Client: My target is a STAS domain-containing protein from Streptomyces: MSLDEAVLPRPASSADGGGEPPYDRIDGRVSGAVAVVQYEHDGAWVVVAYGSYDMDTIAPLEGALLTAARERPKVVLDASGVTFADSTFLNLLIRVHTATTLRVAAPRAQLRRLFEITGTDSVLGVRATVEDAVVS

The starting binder is a nanobody: EVQLVESGGGLVQPGRSLTLSCAASGFTVSSYDMGWYRQAPGKQRELVAAILGNFPYYADSVKGRFTISRDNAKNSIYLQMNSLRPEDTALYYCAAKESERPGGMGYWGQGTQVTVSS

Here is the predicted structure of the unmutated complex.
Amino acid sequence: MSLDEAVLPRPASSADGGGEPPYDRIDGRVSGAVAVVQYEHDGAWVVVAYGSYDMDTIAPLEGALLTAARERPKVVLDASGVTFADSTFLNLLIRVHTATTLRVAAPRAQLRRLFEITGTDSVLGVRATVEDAVVS
Amino acid sequence: EVQLVESGGGLVQPGRSLTLSCAASGFTVSSYDMGWYRQAPGKQRELVAAILGNFPYYADSVKGRFTISRDNAKNSIYLQMNSLRPEDTALYYCAAKESERPGGMGYWGQGTQVTVSS
């Protein structure tokens, strides 16, 4: 993987219903521009997470999620592209959960394990797919 | 009827400690997500600490100084506040929600005032 200074791939076109592009590491760090893919789906605001999250990489997702939590009655985190997350990520989700309706869609094994170890899997509104998260 | 009643606020000097209590009725505290918020004059209400299941959350401004805890026998949560600073001065609220219930925190107490001043 050849990521110069970028941390997050560009998952948008693959995460919202299109086919995954050939993976050329679509992570982008974009100054002042859209760095986090977001869209509305049937009354829910979907925010797409991708790649690895810790205290050094969380800032773009944090900004998007907290803004969405203030502005939207329901926020769905599409976690299908998350390969690693730590307590920084979990604490962000807790802040969103206390502020609005949060659903966490399609977490992979490492993220599911983080939720299980911490006992937050029954709290965070985890769903198997984005579609399930939007409707429930 | 769900009720949350805070107590334990007061006037304290900087560097001292204070314990806030929140007695809950109408539900079991272990079954709800619970937390402490504060609001200083002219500022927005902010989340200070929360306990979700057995997982505690703390805002960065209070980490290492404040501790949230739950006592199921007394159906209460507490906020132990150590090393208090003038910027901790605020009206402190207890809040609760059922974990997967739509929306944010749905139940609120009336608040207890904490004032940190020389």
């Amino acid at each position: 993987m050849s990521l110069d200074e970028a941390v997050l791939p560009r998952p948008a076109s693959s995460a919202d219903g299109g086919g995954e592009p050939p993976y050329d590491r679509i992570d982008g760090r974009v100054s002042g521009a859209v760095a986090v893919v977001q869209y509305e789906h049937d009354g829910a605001w979907v925010v797409v997470a991708y790649g690895s999250y810790d205290m050094d990489t969380i800032a773009p997702l944090e900004g998007a999620l907290l803004t969405a939590a203030r502005e939207r009655p329901k926020v769905v985190l599409d976690a299908s592209g998350v390969t690693f997350a730590d307590s920084t990520f979990l604490n962000l989700l807790i802040r969103v959960h206390t502020a609005t309706t949060l659903r966490v869609a399609a977490p992979r094994a490492q993220l599911r394990r983080l939720f299980e170890i911490t006992g937050t899997d029954s709290v965070l509104g985890v769903r198997a797919t984005v579609e399930d998260a939007v409707v429930s | 009827e769900v009720q949350l009643v805070e107590s334990g606020g007061g006037l304290v000097q900087p560097g001292r400690s204070l314990t806030l209590s929140c007695a809950a009725s109408g539900f079991t505290v272990s079954s709800y997500d619970m937390g402490w918020y504060r609001q200083a004059p002219g500022k927005q209400r902010e989340l200070v600490a929360a306990i979700l299941g057995n997982f505690p959350y703390y805002a960065d401004s209070v980490k290492g100084r404040f501790t949230i805890s739950r006592d199921n026998a007394k159906n209460s949560i507490y906020l132990q506040m150590n090393s208090l600073r003038p910027e901790d001065t605020a009206l402190y609220y207890c809040a609760a929600k059922e974990s997967e219930r739509p929306g944010g925190m749905g139940y609120w107490g009336q608040g207890t005032q904490v004032t940190v001043s020389s």

Where do they meet?

Consultant: The structures and binding outcomes here all come from computation, not measurement. Numbering runs sequentially along each chain and follows no antibody scheme.

The site centres on a target helix carrying Leu90, Asn91, Ile94, Arg95, His97 and Thr98, with neighbouring loops and strands. The binder's CDR2 loop sets Leu52, Phe55 and Tyr57 around target Ile94. Asp33 in CDR1 hydrogen-bonds to target His97, and framework Leu47 rests against target Thr98. CDR3 meets the end of the helix and reaches target Thr101 and Arg127.

Client: With that design as the baseline, what does G103Y do?

Consultant: The candidate ranks far worse. Binder Gly103, in CDR3, makes a backbone hydrogen bond to target Thr101. With tyrosine there is no reliable binding pose, so no new contacts can be described. A reasonable inference is that this close approach needs glycine's small size or backbone flexibility.

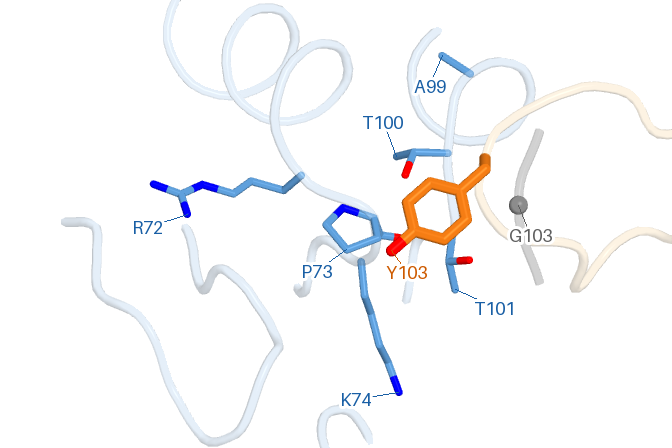
G103Y is laid onto the earlier design's pose near target Ala99, Thr100 and Thr101, with the old side chain gray, the new one orange and target residues blue. Each close-up shows one of several predicted models, with close polar atoms joined by dashes; the description keeps to bonds found in a majority of the models.

Client: What about G104I, next door?

Consultant: It is predicted to bind much more weakly. Binder Gly104 only grazes the target from His97 to Thr100, where the helix ends, and the isoleucine candidate cannot be placed with confidence. Light contact need not mean spare room: a branched side chain may crowd the helix or distort the loop.

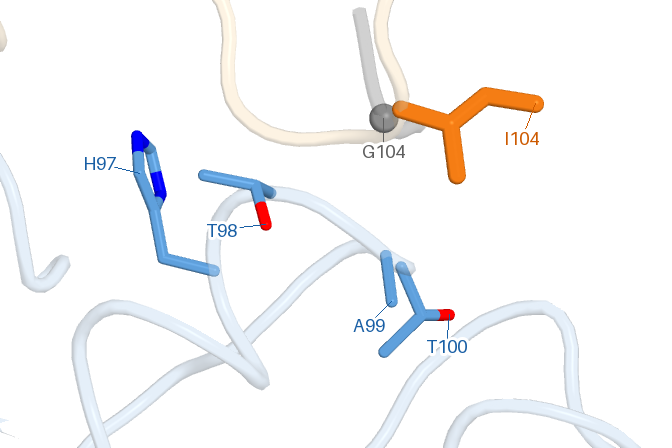
G104I is shown with target His97, Thr98, Ala99 and Thr100.

Client: How does Y32E/R101A fare?

Consultant: This pair ranks better and becomes the baseline. Neither binder position, 32 in CDR1 or 101 in CDR3, holds a lasting contact with the target before or after. Elsewhere, binder Lys97 gains a hydrogen bond to the backbone of target Thr100. The effect may be indirect, through loop shape or a more negative charge, and neither replacement can be credited alone.

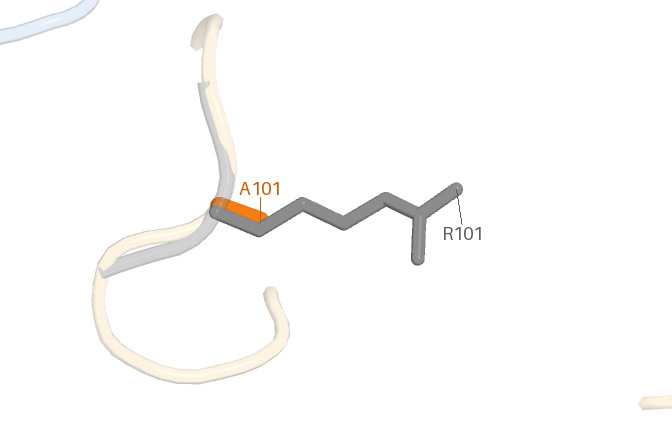
R101A is shown, with no target residue near enough to draw.

Client: And G104Q on that baseline?

Consultant: It ranks far worse. Glycine's light contact with the end of the target helix gives way to an uncertain pose. Glutamine is polar and flexible where isoleucine is hydrophobic and branched, so their shared result suggests that the difficulty lies in adding bulk or losing glycine's backbone freedom.

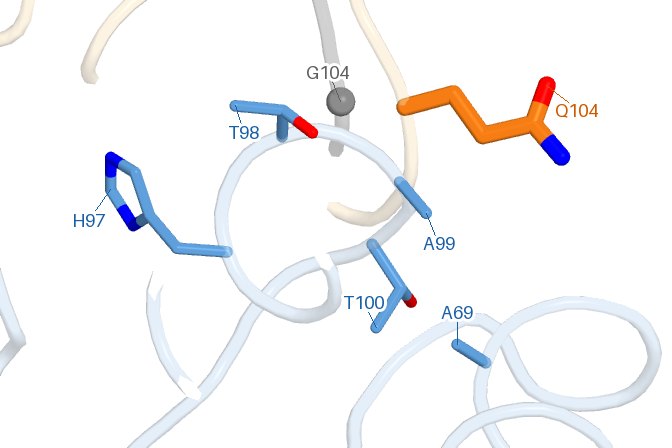
G104Q appears beside target Ala69, His97, Thr98, Ala99 and Thr100.

Client: What happens with Y57R in CDR2?

Consultant: Predicted binding is much weaker. Binder Tyr57 lies against target Asn91, Ile94 and Arg95, whereas the arginine candidate has no dependable pose. The replacement removes a broad ring suited to covering the helix and could put a positive charge beside target Arg95. Either might contribute.

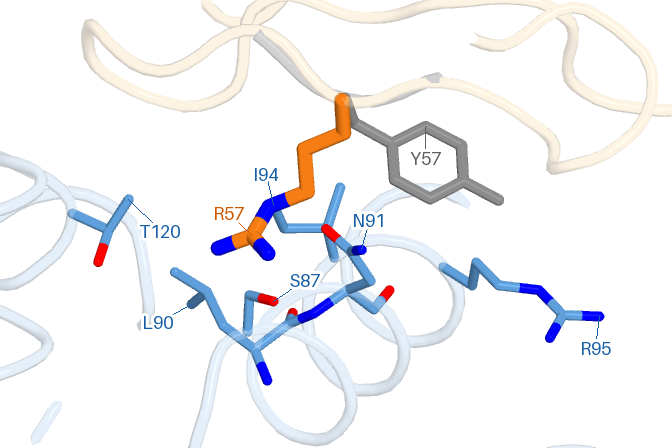
Y57R is laid onto the earlier design's pose near target Asn91, Ile94 and Arg95.

Client: And F55L, in the same loop?

Consultant: That candidate ranks worse. Binder Phe55 touches target Leu90, Ile94, Thr118 and Thr120, bridging the helix and a nearby loop. Leucine keeps only Thr120. The pose also shifts, costing binder Lys97 its hydrogen bond to the target Thr100 backbone and binder Glu100 its salt bridge with target Arg127. Leucine is hydrophobic too, but apparently lacks the reach to span this patch.

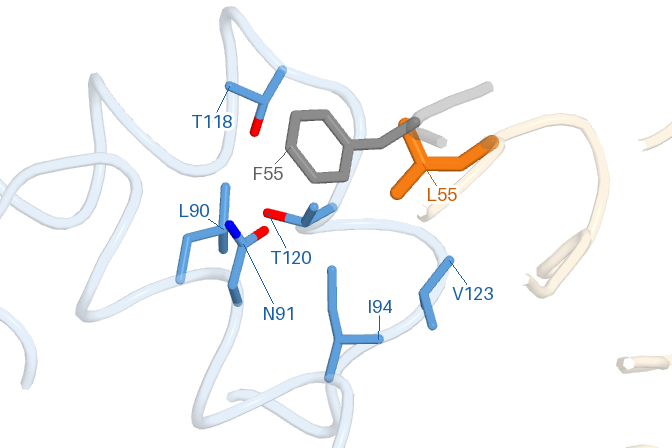
F55L is shown among target Leu90, Ile94, Thr118 and Thr120.

Client: What does F55Y give?

Consultant: It is predicted to bind more tightly and is carried forward. Binder Tyr55 preserves the ring's contacts with target Leu90, Ile94, Thr118 and Thr120 and adds a hydrogen bond to target Asn91. The likely advantage is that tyrosine serves both a hydrophobic patch and its polar edge, adding a hydroxyl without giving up the ring.

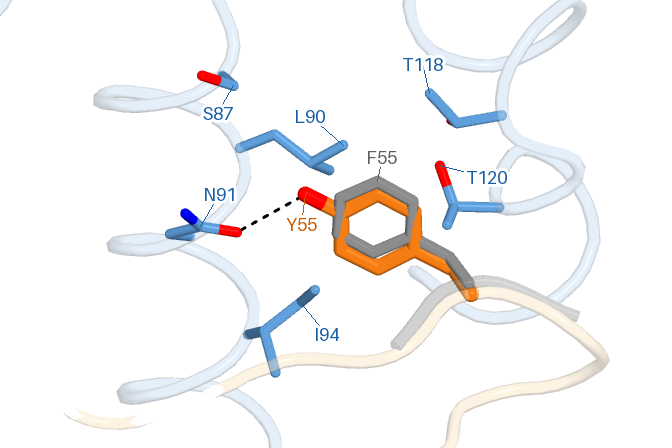
F55Y is shown with target Leu90, Asn91, Ile94, Thr118 and Thr120.

Client: How about S99T in CDR3?

Consultant: The ranking is about the same, so the baseline keeps Ser99. Neither serine nor threonine steadily engages the target in this setting, which fits an extra methyl group making little difference.

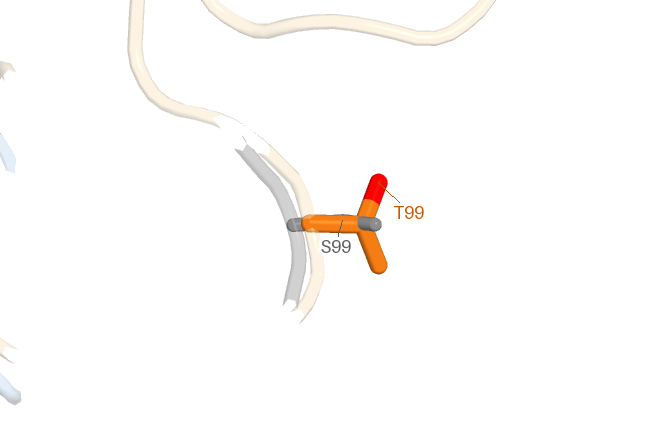
S99T is shown, with no target residue within drawing range.

Client: What about G103Q?

Consultant: It ranks far worse. Glycine's backbone hydrogen bond to target Thr101 disappears, and binder Gln103 finds no stable contact in its place. Although glutamine has the backbone groups to make such a bond, its side chain may keep the loop from presenting them. Together with the tyrosine result, this points to a need for glycine's size or flexibility.

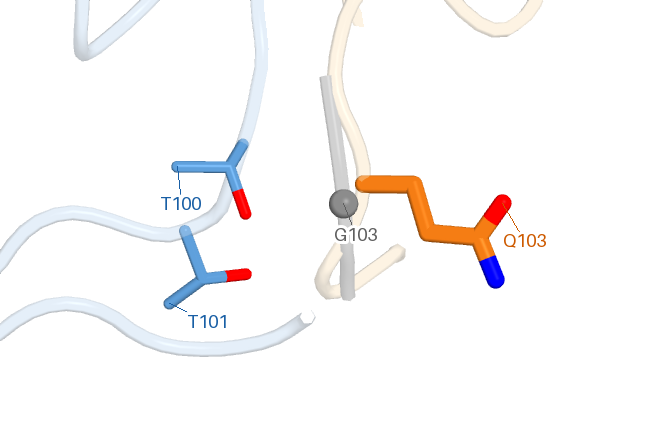
G103Q appears near target Thr100 and Thr101.

Client: What comes of Y55L/Y57L?

Consultant: The candidate is predicted to bind far more weakly. In the baseline, these binder tyrosines together cover target Leu90, Asn91, Ile94, Arg95, Thr118 and Thr120, and Tyr55 hydrogen-bonds to Asn91. With leucines, no trustworthy pose emerges. The loss cannot be divided between the replacements, but it agrees with F55L and Y57R in suggesting that this face prefers aromatic rings.

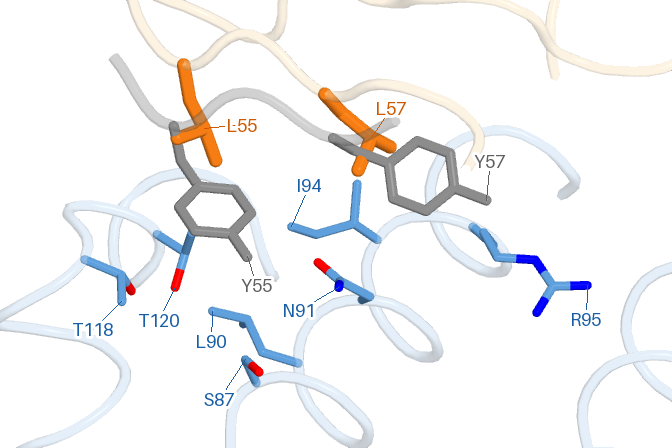
Y55L/Y57L is shown with target Leu90, Asn91, Ile94, Arg95, Thr118 and Thr120.

Client: And D33N/G104I?

Consultant: This ranks far worse. Binder Asp33's hydrogen bond to target His97 gives way to Asn33 resting against His97 and Val123. Binder Ile104 presses against target Ala99, which glycine only brushed. Binder Tyr55 and Glu100 pick up packing with target Asn91 and Gly125 respectively, but binder Met105 loses its backbone hydrogen bond with target Thr98.

Isoleucine is the likelier cause, since G104I alone ranks far worse on an earlier baseline, and it may push the adjoining backbone away from the helix. The effect of D33N alone remains unknown.

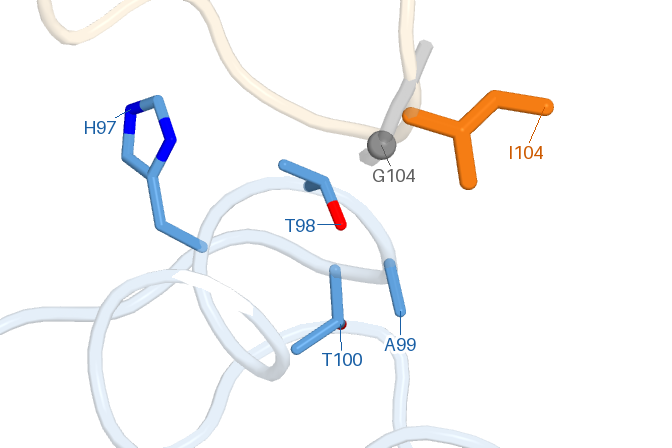
G104I is shown beside target His97, Thr98, Ala99 and Thr100.

Client: What does D33L do?

Consultant: It ranks better, giving a new baseline. Binder Leu33 trades aspartate's hydrogen bond to target His97 for packing against His97 and Thr98. Nearby, binder Leu52 gains contact with target Thr120 and Leu124, while binder Tyr55 settles against target Asn91 and leaves Thr120.

Burying a charged group means stripping away its water, a cost that a hydrogen bond does not always repay. Leucine may avoid that cost while letting its neighbours fit more closely.

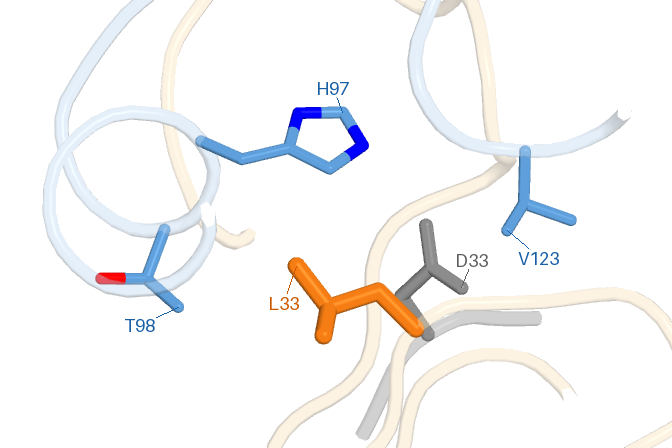
D33L is shown with target His97, Thr98 and Val123.

Client: How does M105H in CDR3 compare?

Consultant: Much weaker binding is predicted. Binder Met105 lies against target Thr98, and their backbones share a hydrogen bond. His105 holds no consistent contact. Target His97 also loses its packing with binder Leu52 and its backbone and side-chain hydrogen bonds with binder Lys97.

Binder Lys97 and Ala101 form new hydrogen bonds to target Thr101, and binder Tyr55 regains target Thr120, but these evidently do not compensate. Methionine seems to help seat CDR3 on the helix.

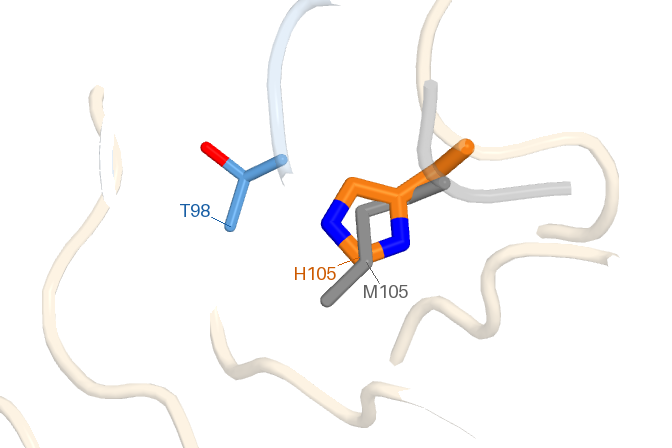
M105H appears next to target Thr98.

Client: What about S99T on the present baseline?

Consultant: Predicted binding is essentially unchanged, and serine stays. In this setting, binder Ser99 makes a backbone hydrogen bond to target His97 and touches target Val123. Threonine keeps the Val123 contact without the bond, while binder Tyr55 regains target Thr120. These changes may offset each other, or the bond may contribute little.

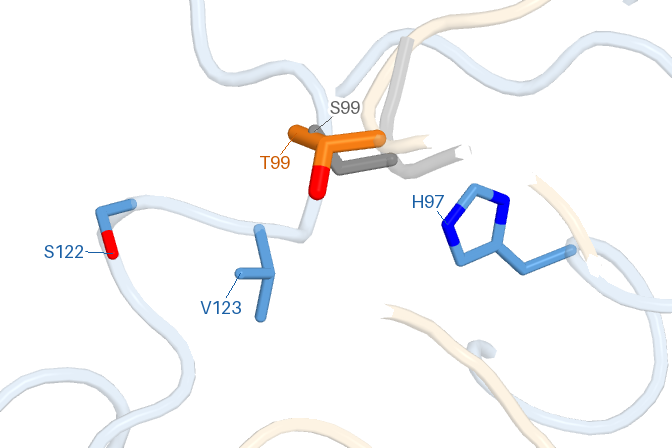
S99T is shown with target His97, Ser122 and Val123.

Client: And M105D?

Consultant: That ranks far worse. Binder Asp105 retains neither methionine's packing nor its backbone bond with target Thr98. As with histidine, binder Leu52 loses contact with target His97, and binder Lys97 loses its hydrogen bonds to that residue. Similar losses from different polar side chains suggest that methionine's flexible, hydrophobic chain supports the surrounding contacts as well as its own.

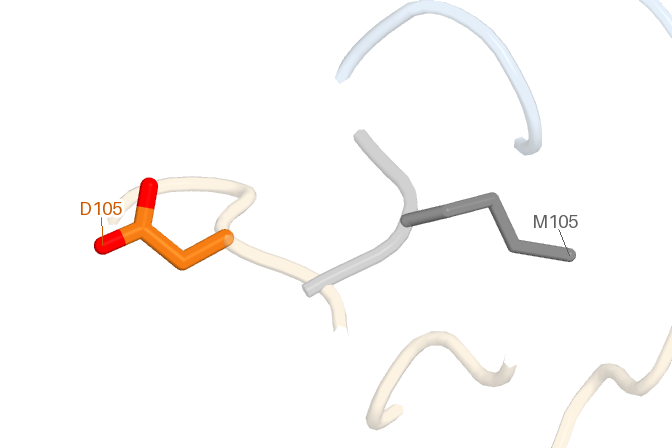
M105D is shown with the old binder laid onto the new pose and no target residue close enough to draw.

Client: Which design comes out best overall?

Consultant: The one carrying Y32E/D33L/F55Y/R101A. It ranks far better than the start and has a confidently predicted interface, though whether it really binds is unknown. Its sequence is: EVQLVESGGGLVQPGRSLTLSCAASGFTVSSELMGWYRQAPGKQRELVAAILGNYPYYADSVKGRFTISRDNAKNSIYLQMNSLRPEDTALYYCAAKESEAPGGMGYWGQGTQVTVSS

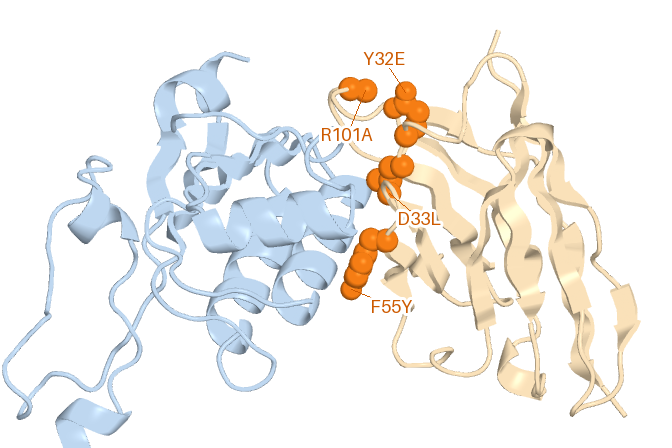
The whole final complex is shown with the target pale blue, the binder pale orange and the side chains that differ from the start as orange spheres.

Client: So what does this target want from a binder?

Consultant: The predictions favor aromatic rings at binder positions 55 and 57, covering the target helix around Ile94, with tyrosine at 55 also hydrogen-bonding to target Asn91. Around target His97 and Thr98 they favor hydrophobic side chains, namely binder Leu33 and Met105, alongside the unvaried Leu47 and Leu52.

CDR3 supplies most of the modelled polar contacts. Binder Lys97 bonds to target His97 and Thr100, binder Glu100 pairs with target Arg127, and the backbones of binder Gly103 and Met105 meet target Thr101 and Thr98 respectively. Binder position 99 accepts serine or threonine, and Glu32 and Ala101 are favored as a pair without steady contacts of their own.

The predictions argue against leucine at 55, arginine at 57, histidine or aspartate at 105, and bulky side chains at 103 or 104, where glycine appears to let the loop lie close to the target.